Researcher: The target is Caspase recruitment domain family member 18, from Boreoeutheria: MADKTLRKKRNLFIHSVGEGTINALLDDLLEDGVISQEEMYKVRYENSTVMDKARVLIDFVIGKGPRASQKFIKHLCEEDPELAWKLCLHL

The starting binder is a nanobody: QVQLVESGGGLVQAGGSLRLSCAASGSIANVFLTGWYRQAPGKQRELVATISRKGNIFYADSVKGRFTISRDNAKNTVYLQMNSLKPEDTAVYYCRHDSYDDEGFYDYWGQGTQVTVSS

Predicted complex (target, then binder):
């Protein structure tokens, strides 16, 4: 299930993702209704480091379950295929 | 049952070029990523290049600067232009589409096309 997959890749995502990809994912996930405006605000504005933003974001998505995690993986593949490949998320 | 069909493989001398094509036998909804993979005898399949629905592209380090992935939306065809070929590029090359629906993710693979680069 997609949320279990993200749990396995959590640490590598946090240490590998760039801020540009985080911002693109936030916009995509907000549009899909996966995250709320408040959650998007927390990730974007209430966390000062890229790693902290990544941590909060992936944990929000994992906590929302398999359907939300599936949408996250799709958006990551679309926005940053290099990172998606590194994480083995489309195998 | 939709299948991907690769074409354009063959035998070429080192330094030469080939252009691979990937077409689908039918319609695949919601394709969000297309990629080229390769597998040499006795080795694991490896990613060569991907192109996303949004046009974002990734290349493996071993092919950067020599290979170009592109898509022709009017023909529903994805290409891999392979320049400056080396013997180590010898492999079967596979096309893959990733799609989704409300139930999950799906992958579609071609049968592969042989690329042989002689020294």
């Amino acid at each position: 299930m997609a949320d279990k997959t993200l749990r396995k890749k959590r640490n590598l995502f946090i240490h590998s993702v760039g801020e540009g990809t985080i911002n693109a994912l936030l916009d995509d996930l907000l549009e899909d209704g996966v995250i709320s405006q408040e959650e998007m605000y927390k990730v974007r504005y209430e966390n000062s480091t890229v790693m902290d933003k990544a941590r909060v974001l992936i944990d929000f998505v994992i906590g929302k379950g398999p359907r939300a995690s599936q949408k996250f993986i799709k958006h990551l593949c679309e926005e940053d295929p290099e990172l998606a490949w590194k994480l083995c998320l489309h195998l | 049952q939709v299948q991907l069909v690769e074409s354009g493989g063959g035998l070429v001398q080192a330094g030469g070029s080939l252009r691979l094509s990937c077409a689908a036998s039918g319609s695949i909804a919601n394709v969000f990523l297309t990629g080229w993979y390769r597998q040499a005898p006795g080795k694991q399949r490896e990613l060569v290049a991907t192109i996303s629905r949004k046009g974002n592209i990734f290349y493996a380090d071993s092919v950067k600067g020599r290979f170009t992935i592109s898509r022709d939306n009017a023909k529903n065809t994805v290409y891999l232009q392979m320049n400056s070929l080396k013997p180590e590029d010898t492999a079967v090359y596979y096309c893959r589409h990733d799609s989704y629906d409300d139930e999950g993710f799906y992958d579609y693979w071609g049968q592969g096309t042989q690329v042989t680069v002689s020294s």

Which part of the target are we looking at?

Modeller: A mostly helical surface. It includes basic Arg67, Lys71 and Lys74, acidic Asp28, Glu78, Glu79 and Glu82, polar Gln70, and less polar Ile73, Cys77, Pro81 and Trp85, with His90 and Leu91 in a loop. Both chains are numbered sequentially, without an antibody scheme. All structures and mutation effects here are computed predictions, not measurements. Each candidate alters the baseline, meaning the best binder so far.

Researcher: What does Phe105Thr do in the binder's CDR3 loop?

Modeller: Predicted affinity falls. An aromatic ring gives way to a small polar group, but neither this candidate nor the start is placed reliably on the target, so contacts cannot explain it.

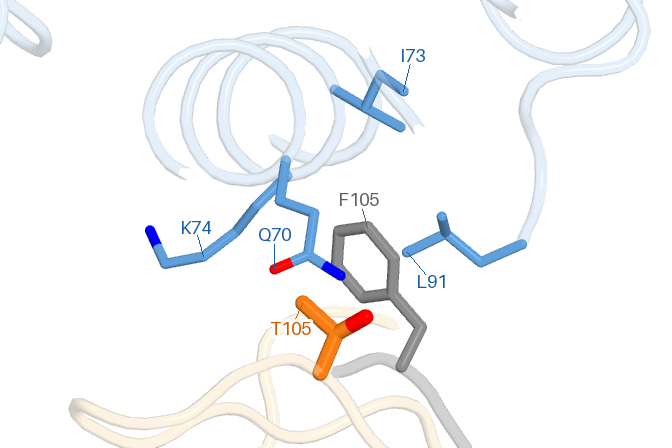
Phe105Thr, with the old side chain gray, the new one orange, and target Gln70, Ile73, Lys74 and Leu91 blue. Throughout, dashed lines are the polar contacts of just the one model drawn; the text counts only contacts that most of the models share.

Researcher: And Asp102Ile, in the same loop?

Modeller: Predicted affinity decreases, and the start remains the baseline. A hydrophobic branch replaces a negative charge, again without a dependable pose to interpret.

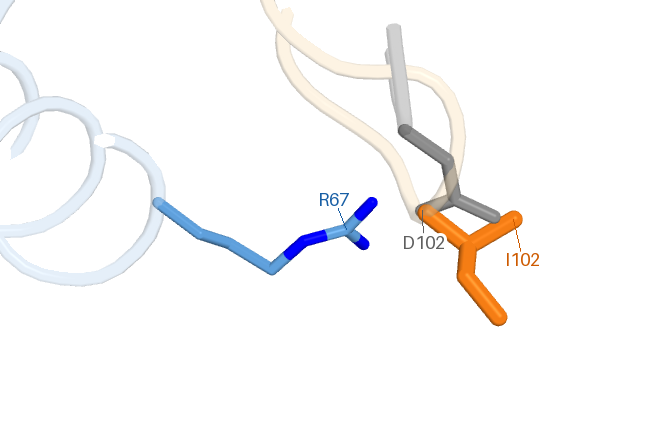
Asp102Ile, shown with target Arg67.

Researcher: What about Tyr100Leu, also in CDR3?

Modeller: Predicted affinity rises sharply, making this the baseline. The binder now takes a well-defined position, with Leu100 against target Gln70, Lys71 and Lys74. Leucine probably fits the hydrocarbon stretches of those side chains better than a bulky ring does.

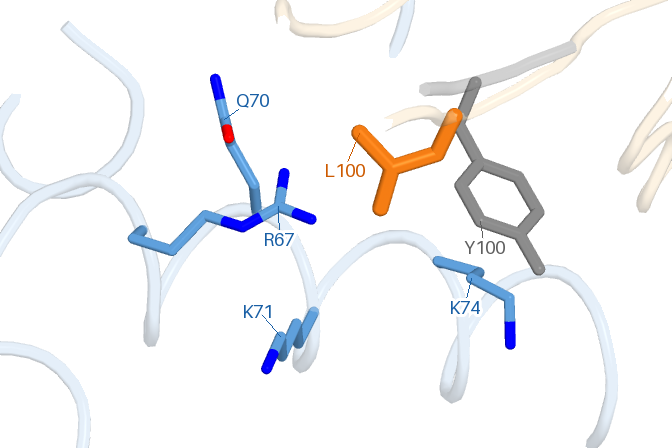
Tyr100Leu, with target Arg67, Gln70, Lys71 and Lys74.

Researcher: How does Ser52Asn fare in CDR2?

Modeller: There is a large decrease in predicted affinity. Ser52 hydrogen-bonds to the backbone of target Glu78, whereas asparagine only rests against that residue. The binder shifts, gaining contacts with target Trp85 and His90, but its Arg53 loses a salt bridge to Glu78. The longer amide may not fit where the small hydroxyl does.

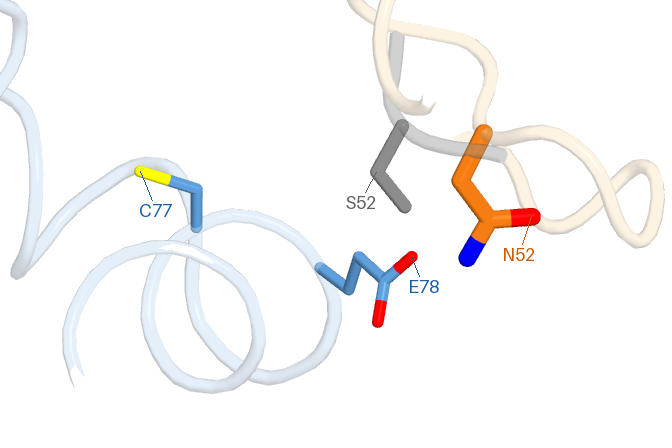
Ser52Asn, with target Cys77 and Glu78.

Researcher: What happens with Leu100Asp?

Modeller: Predicted affinity falls steeply. Aspartate forms a salt bridge with target Lys74 but gives up leucine's contacts with Gln70 and Lys71. Even among lysines, nonpolar coverage seems worth more here than an opposite charge.

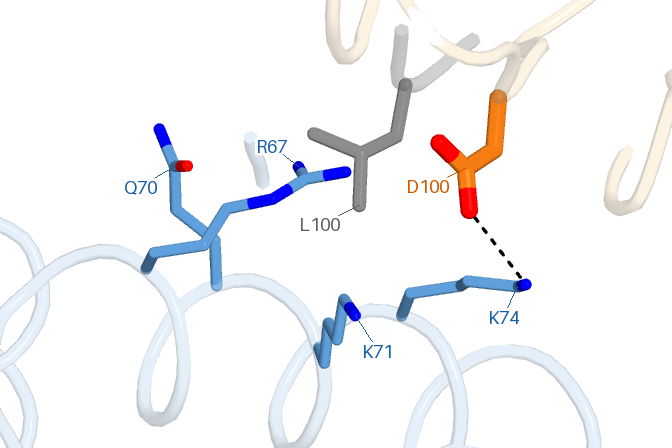
Leu100Asp, with target Arg67, Gln70, Lys71 and Lys74.

Researcher: And Phe32Tyr + Asn56Arg, in CDR1 and CDR2?

Modeller: Together they decrease predicted affinity. Tyrosine keeps the ring's contacts with target Lys74 and Glu78 but loses Cys77. Asn56 hydrogen-bonds to the target backbone at both Glu78 and Glu79, while arginine keeps only the Glu79 bond. Either mutation could be responsible.

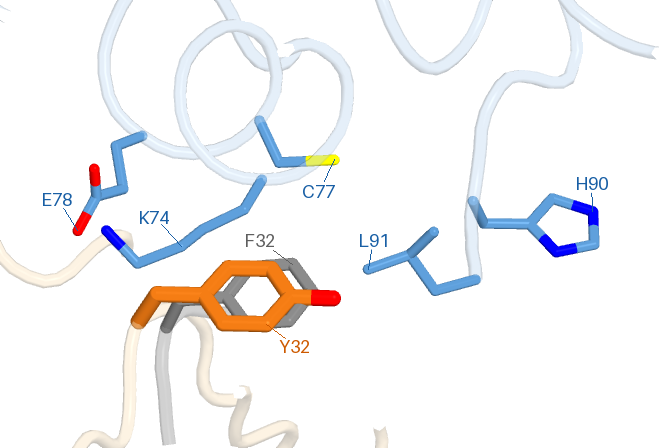
Phe32Tyr, with target Lys74, Cys77, Glu78, His90 and Leu91.

Researcher: What does Asn56Thr do?

Modeller: Predicted affinity falls a long way. Threonine only grazes target Glu78, losing both backbone bonds and the contact with Pro81, and the binder's Ser52 loses its hydrogen bond too. A short, branched side chain apparently disrupts this network.

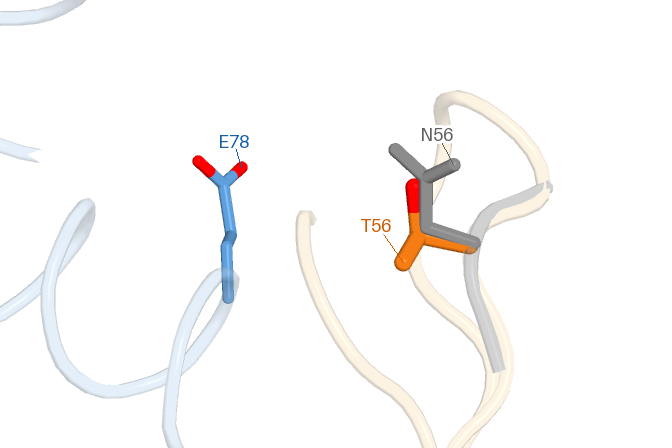
Asn56Thr with target Glu78, the old binder laid onto the new pose.

Researcher: And Gly104Glu, in CDR3?

Modeller: Predicted affinity decreases. Glycine brushes target Gln70, while glutamate finds no lasting partner. Binder Glu103 gains a salt bridge to target Arg67 as binder Asp101 loses its backbone hydrogen bond there, which may reflect an unfavorable loop rearrangement.

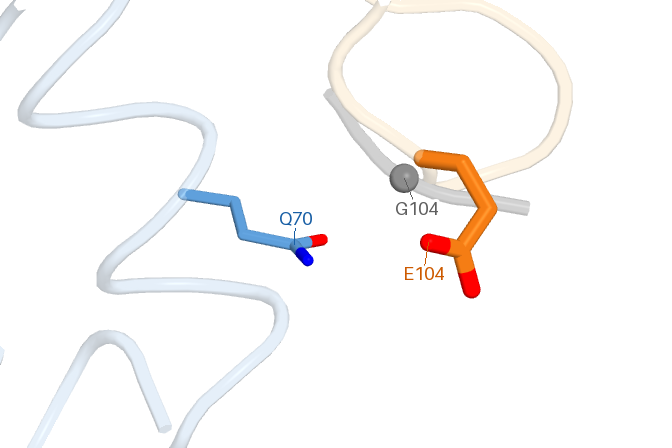
Gly104Glu, with target Gln70.

Researcher: What about Phe32Gln?

Modeller: Predicted affinity decreases greatly, and the binder's placement becomes uncertain. Phe32 lies against target Lys74, Cys77 and Glu78, and a flexible polar amide is probably a poor substitute for that broad ring.

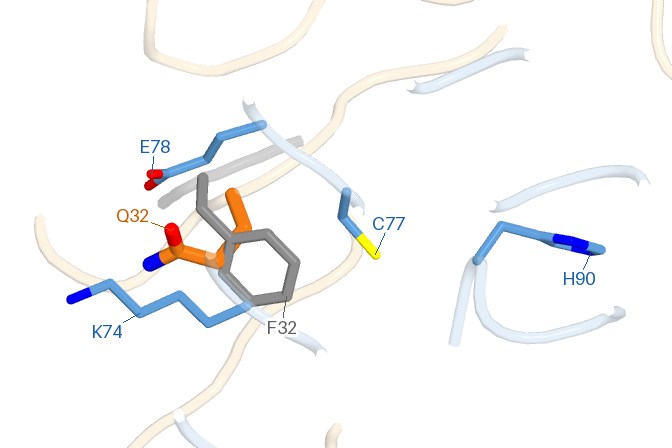
Phe32Gln, with target Lys74, Cys77, Glu78 and His90.

Researcher: How does Asn56Ser + Ile57Thr compare?

Modeller: With this pair, predicted affinity falls. Serine retains the target's Glu78 backbone bond and Pro81 contact but misses the Glu79 bond. Binder position 57 only skims Pro81 either way, so the missing bond is a plausible cause, though it is not isolated.

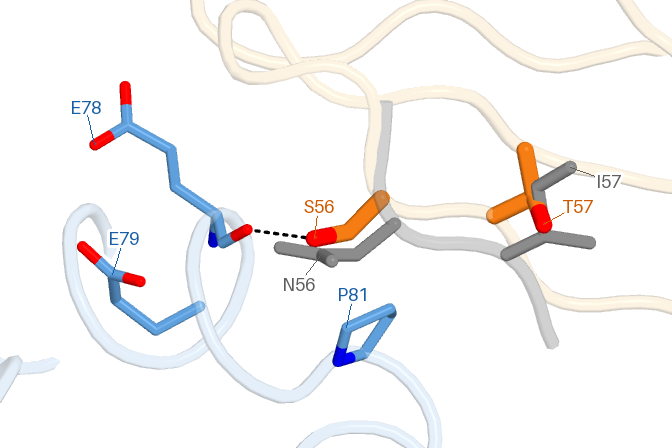
Asn56Ser + Ile57Thr, with target Glu78, Glu79 and Pro81.

Researcher: And Ser99Ala, in CDR3?

Modeller: Predicted affinity increases, so Ala99 joins Leu100 in the baseline. Neither serine nor alanine touches the target consistently, leaving the gain unexplained by contacts. An effect on loop shape is possible.

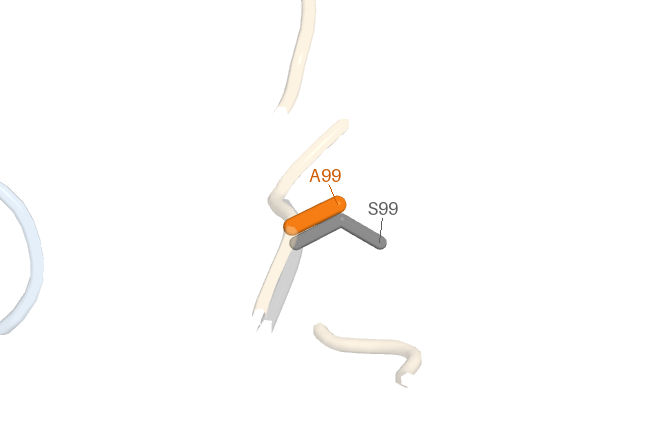
Ser99Ala, with no target residue close enough to draw.

Researcher: What does Asn56Arg do alone?

Modeller: It decreases predicted affinity. Arginine adds a salt bridge to target Glu79 but drops the hydrogen bond to the Glu78 backbone. Asparagine's paired backbone bonds appear more valuable than the added charge.

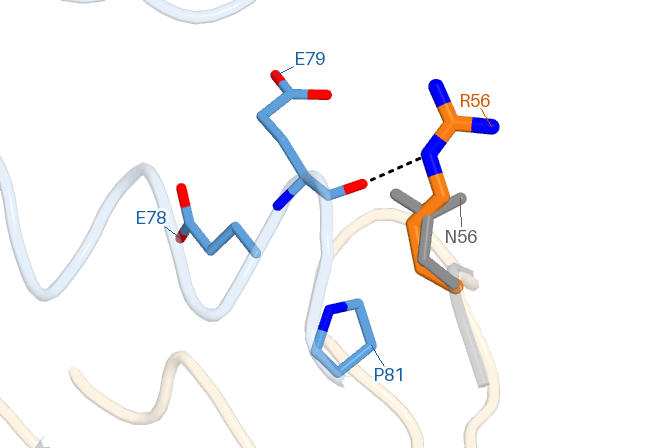
Asn56Arg, with target Glu78, Glu79 and Pro81.

Researcher: What about Phe58Leu + Arg96Ala, in CDR2 and CDR3?

Modeller: Predicted affinity falls. Leucine meets the same target residues as phenylalanine, Pro81, Glu82 and Trp85, while alanine loses arginine's contact with target Leu91. Either smaller side chain might bury less surface, and their effects cannot be separated.

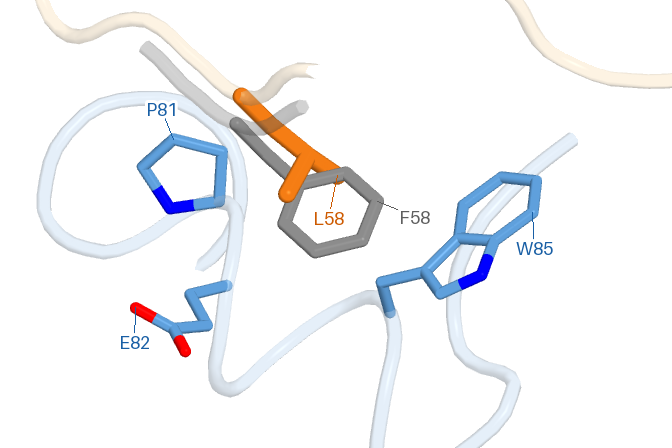
Phe58Leu, with target Pro81, Glu82 and Trp85.

Researcher: And Ile57Phe + Phe58Asp?

Modeller: A steep fall in predicted affinity follows, with no reliable pose. Aspartate would put a negative charge beside target Glu82 and remove the ring from Pro81 and Trp85. That seems unfavorable, although added bulk at binder position 57 may contribute.

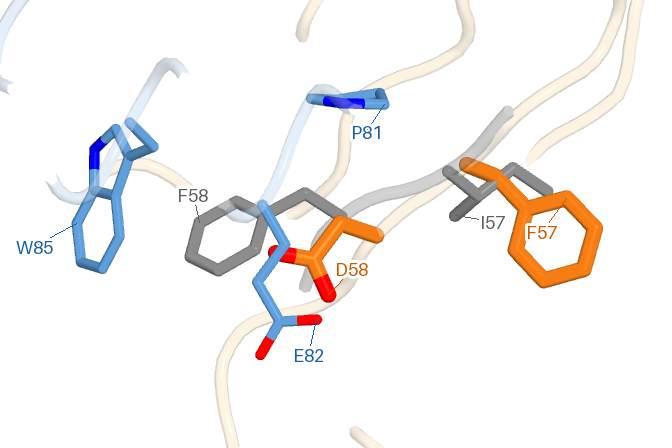
Ile57Phe + Phe58Asp, with target Pro81, Glu82 and Trp85.

Researcher: What happens with Asp102Leu + Phe105Trp?

Modeller: Predicted affinity decreases. Leucine cannot keep aspartate's salt bridge to target Arg67, and tryptophan lies against target Ile73 and Lys74 instead of Gln70 and Ile73. Binder Asn56 also loses its bond to target Glu79. The lost charge, the larger ring or both may be responsible.

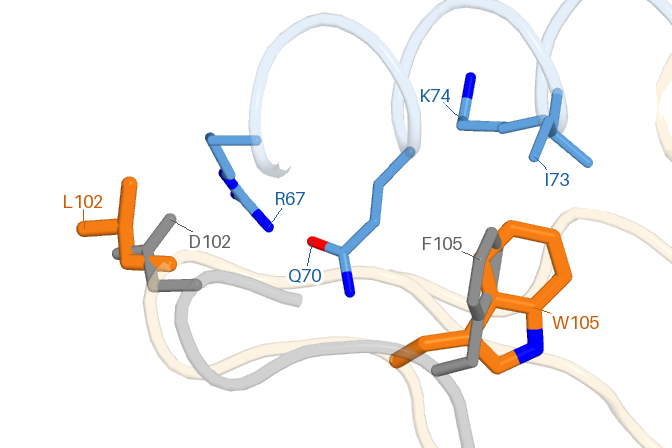
Asp102Leu + Phe105Trp, with target Arg67, Gln70, Ile73 and Lys74.

Researcher: And Lys54Arg + Leu100Phe?

Modeller: Predicted affinity falls sharply, and the pose is no longer dependable. In the baseline, CDR2's Lys54 forms salt bridges with target Asp28 and Glu79. Arginine keeps the charge but changes the shape, while phenylalanine returns a ring to binder position 100. The starting tyrosine makes that ring suspect, but arginine is not cleared.

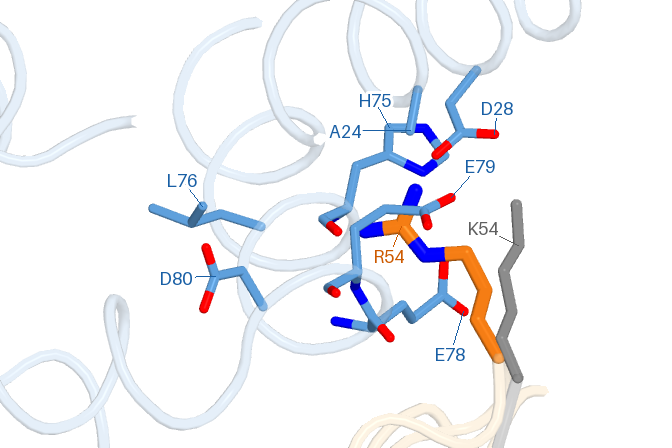
Lys54Arg laid onto the earlier design's pose, with target residues including Asp28, Glu78 and Glu79.

Researcher: What about Phe32Tyr + Tyr106His, in CDR1 and CDR3?

Modeller: Predicted affinity rises, and both mutations enter the baseline. Tyr32 keeps phenylalanine's contacts with target Lys74, Cys77 and Glu78, and binder position 106 has no persistent target partner before or after. The contacts do not explain the gain, and neither mutation can be credited alone.

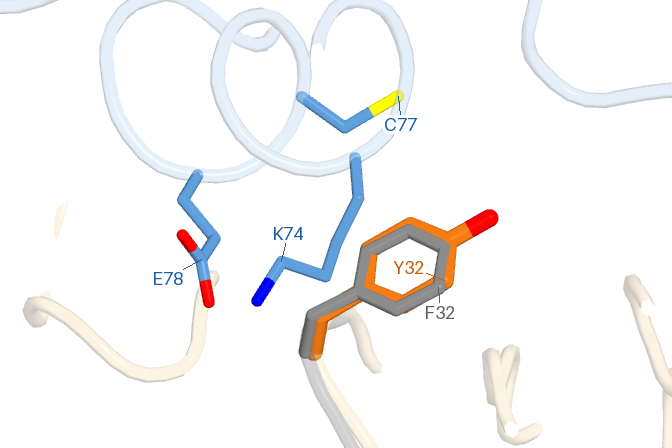
Phe32Tyr, with target Lys74, Cys77 and Glu78.

Researcher: Which design is best overall?

Modeller: The one carrying Phe32Tyr + Ser99Ala + Tyr100Leu + Tyr106His, with a confidently modelled interface and far higher predicted affinity than the start: QVQLVESGGGLVQAGGSLRLSCAASGSIANVYLTGWYRQAPGKQRELVATISRKGNIFYADSVKGRFTISRDNAKNTVYLQMNSLKPEDTAVYYCRHDALDDEGFHDYWGQGTQVTVSS

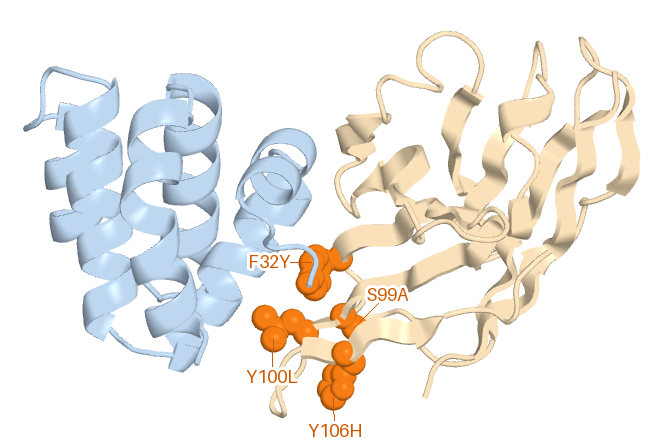
The final complex, with the target pale blue, the binder pale orange, and side chains that differ from the start as orange spheres.

Researcher: What does this target want from a binder?

Modeller: In CDR2, the predictions favor Ser52 and Asn56, compact polar residues that hydrogen-bond to the target backbone around Glu78 and Glu79. Charge pairs accompany them: binder Arg53 with target Glu78, binder Lys54 with target Asp28 and Glu79, and, in CDR3, Asp102 with target Arg67.

For packing, they favor leucine at binder position 100 against target Gln70, Lys71 and Lys74, and an aromatic ring at 32 over target Cys77. They also favor keeping binder Phe58 against target Pro81 and Trp85, and Phe105 against target Gln70 and Ile73, although the evidence for positions 54 and 58 comes only from paired mutations.

They argue against resizing binder residues 52 or 56, replacing the rings at 32, 58 or 105 with nonaromatic polar groups, and placing aspartate or a ring at 100. A new salt bridge is not favored when it costs close packing or a backbone hydrogen bond.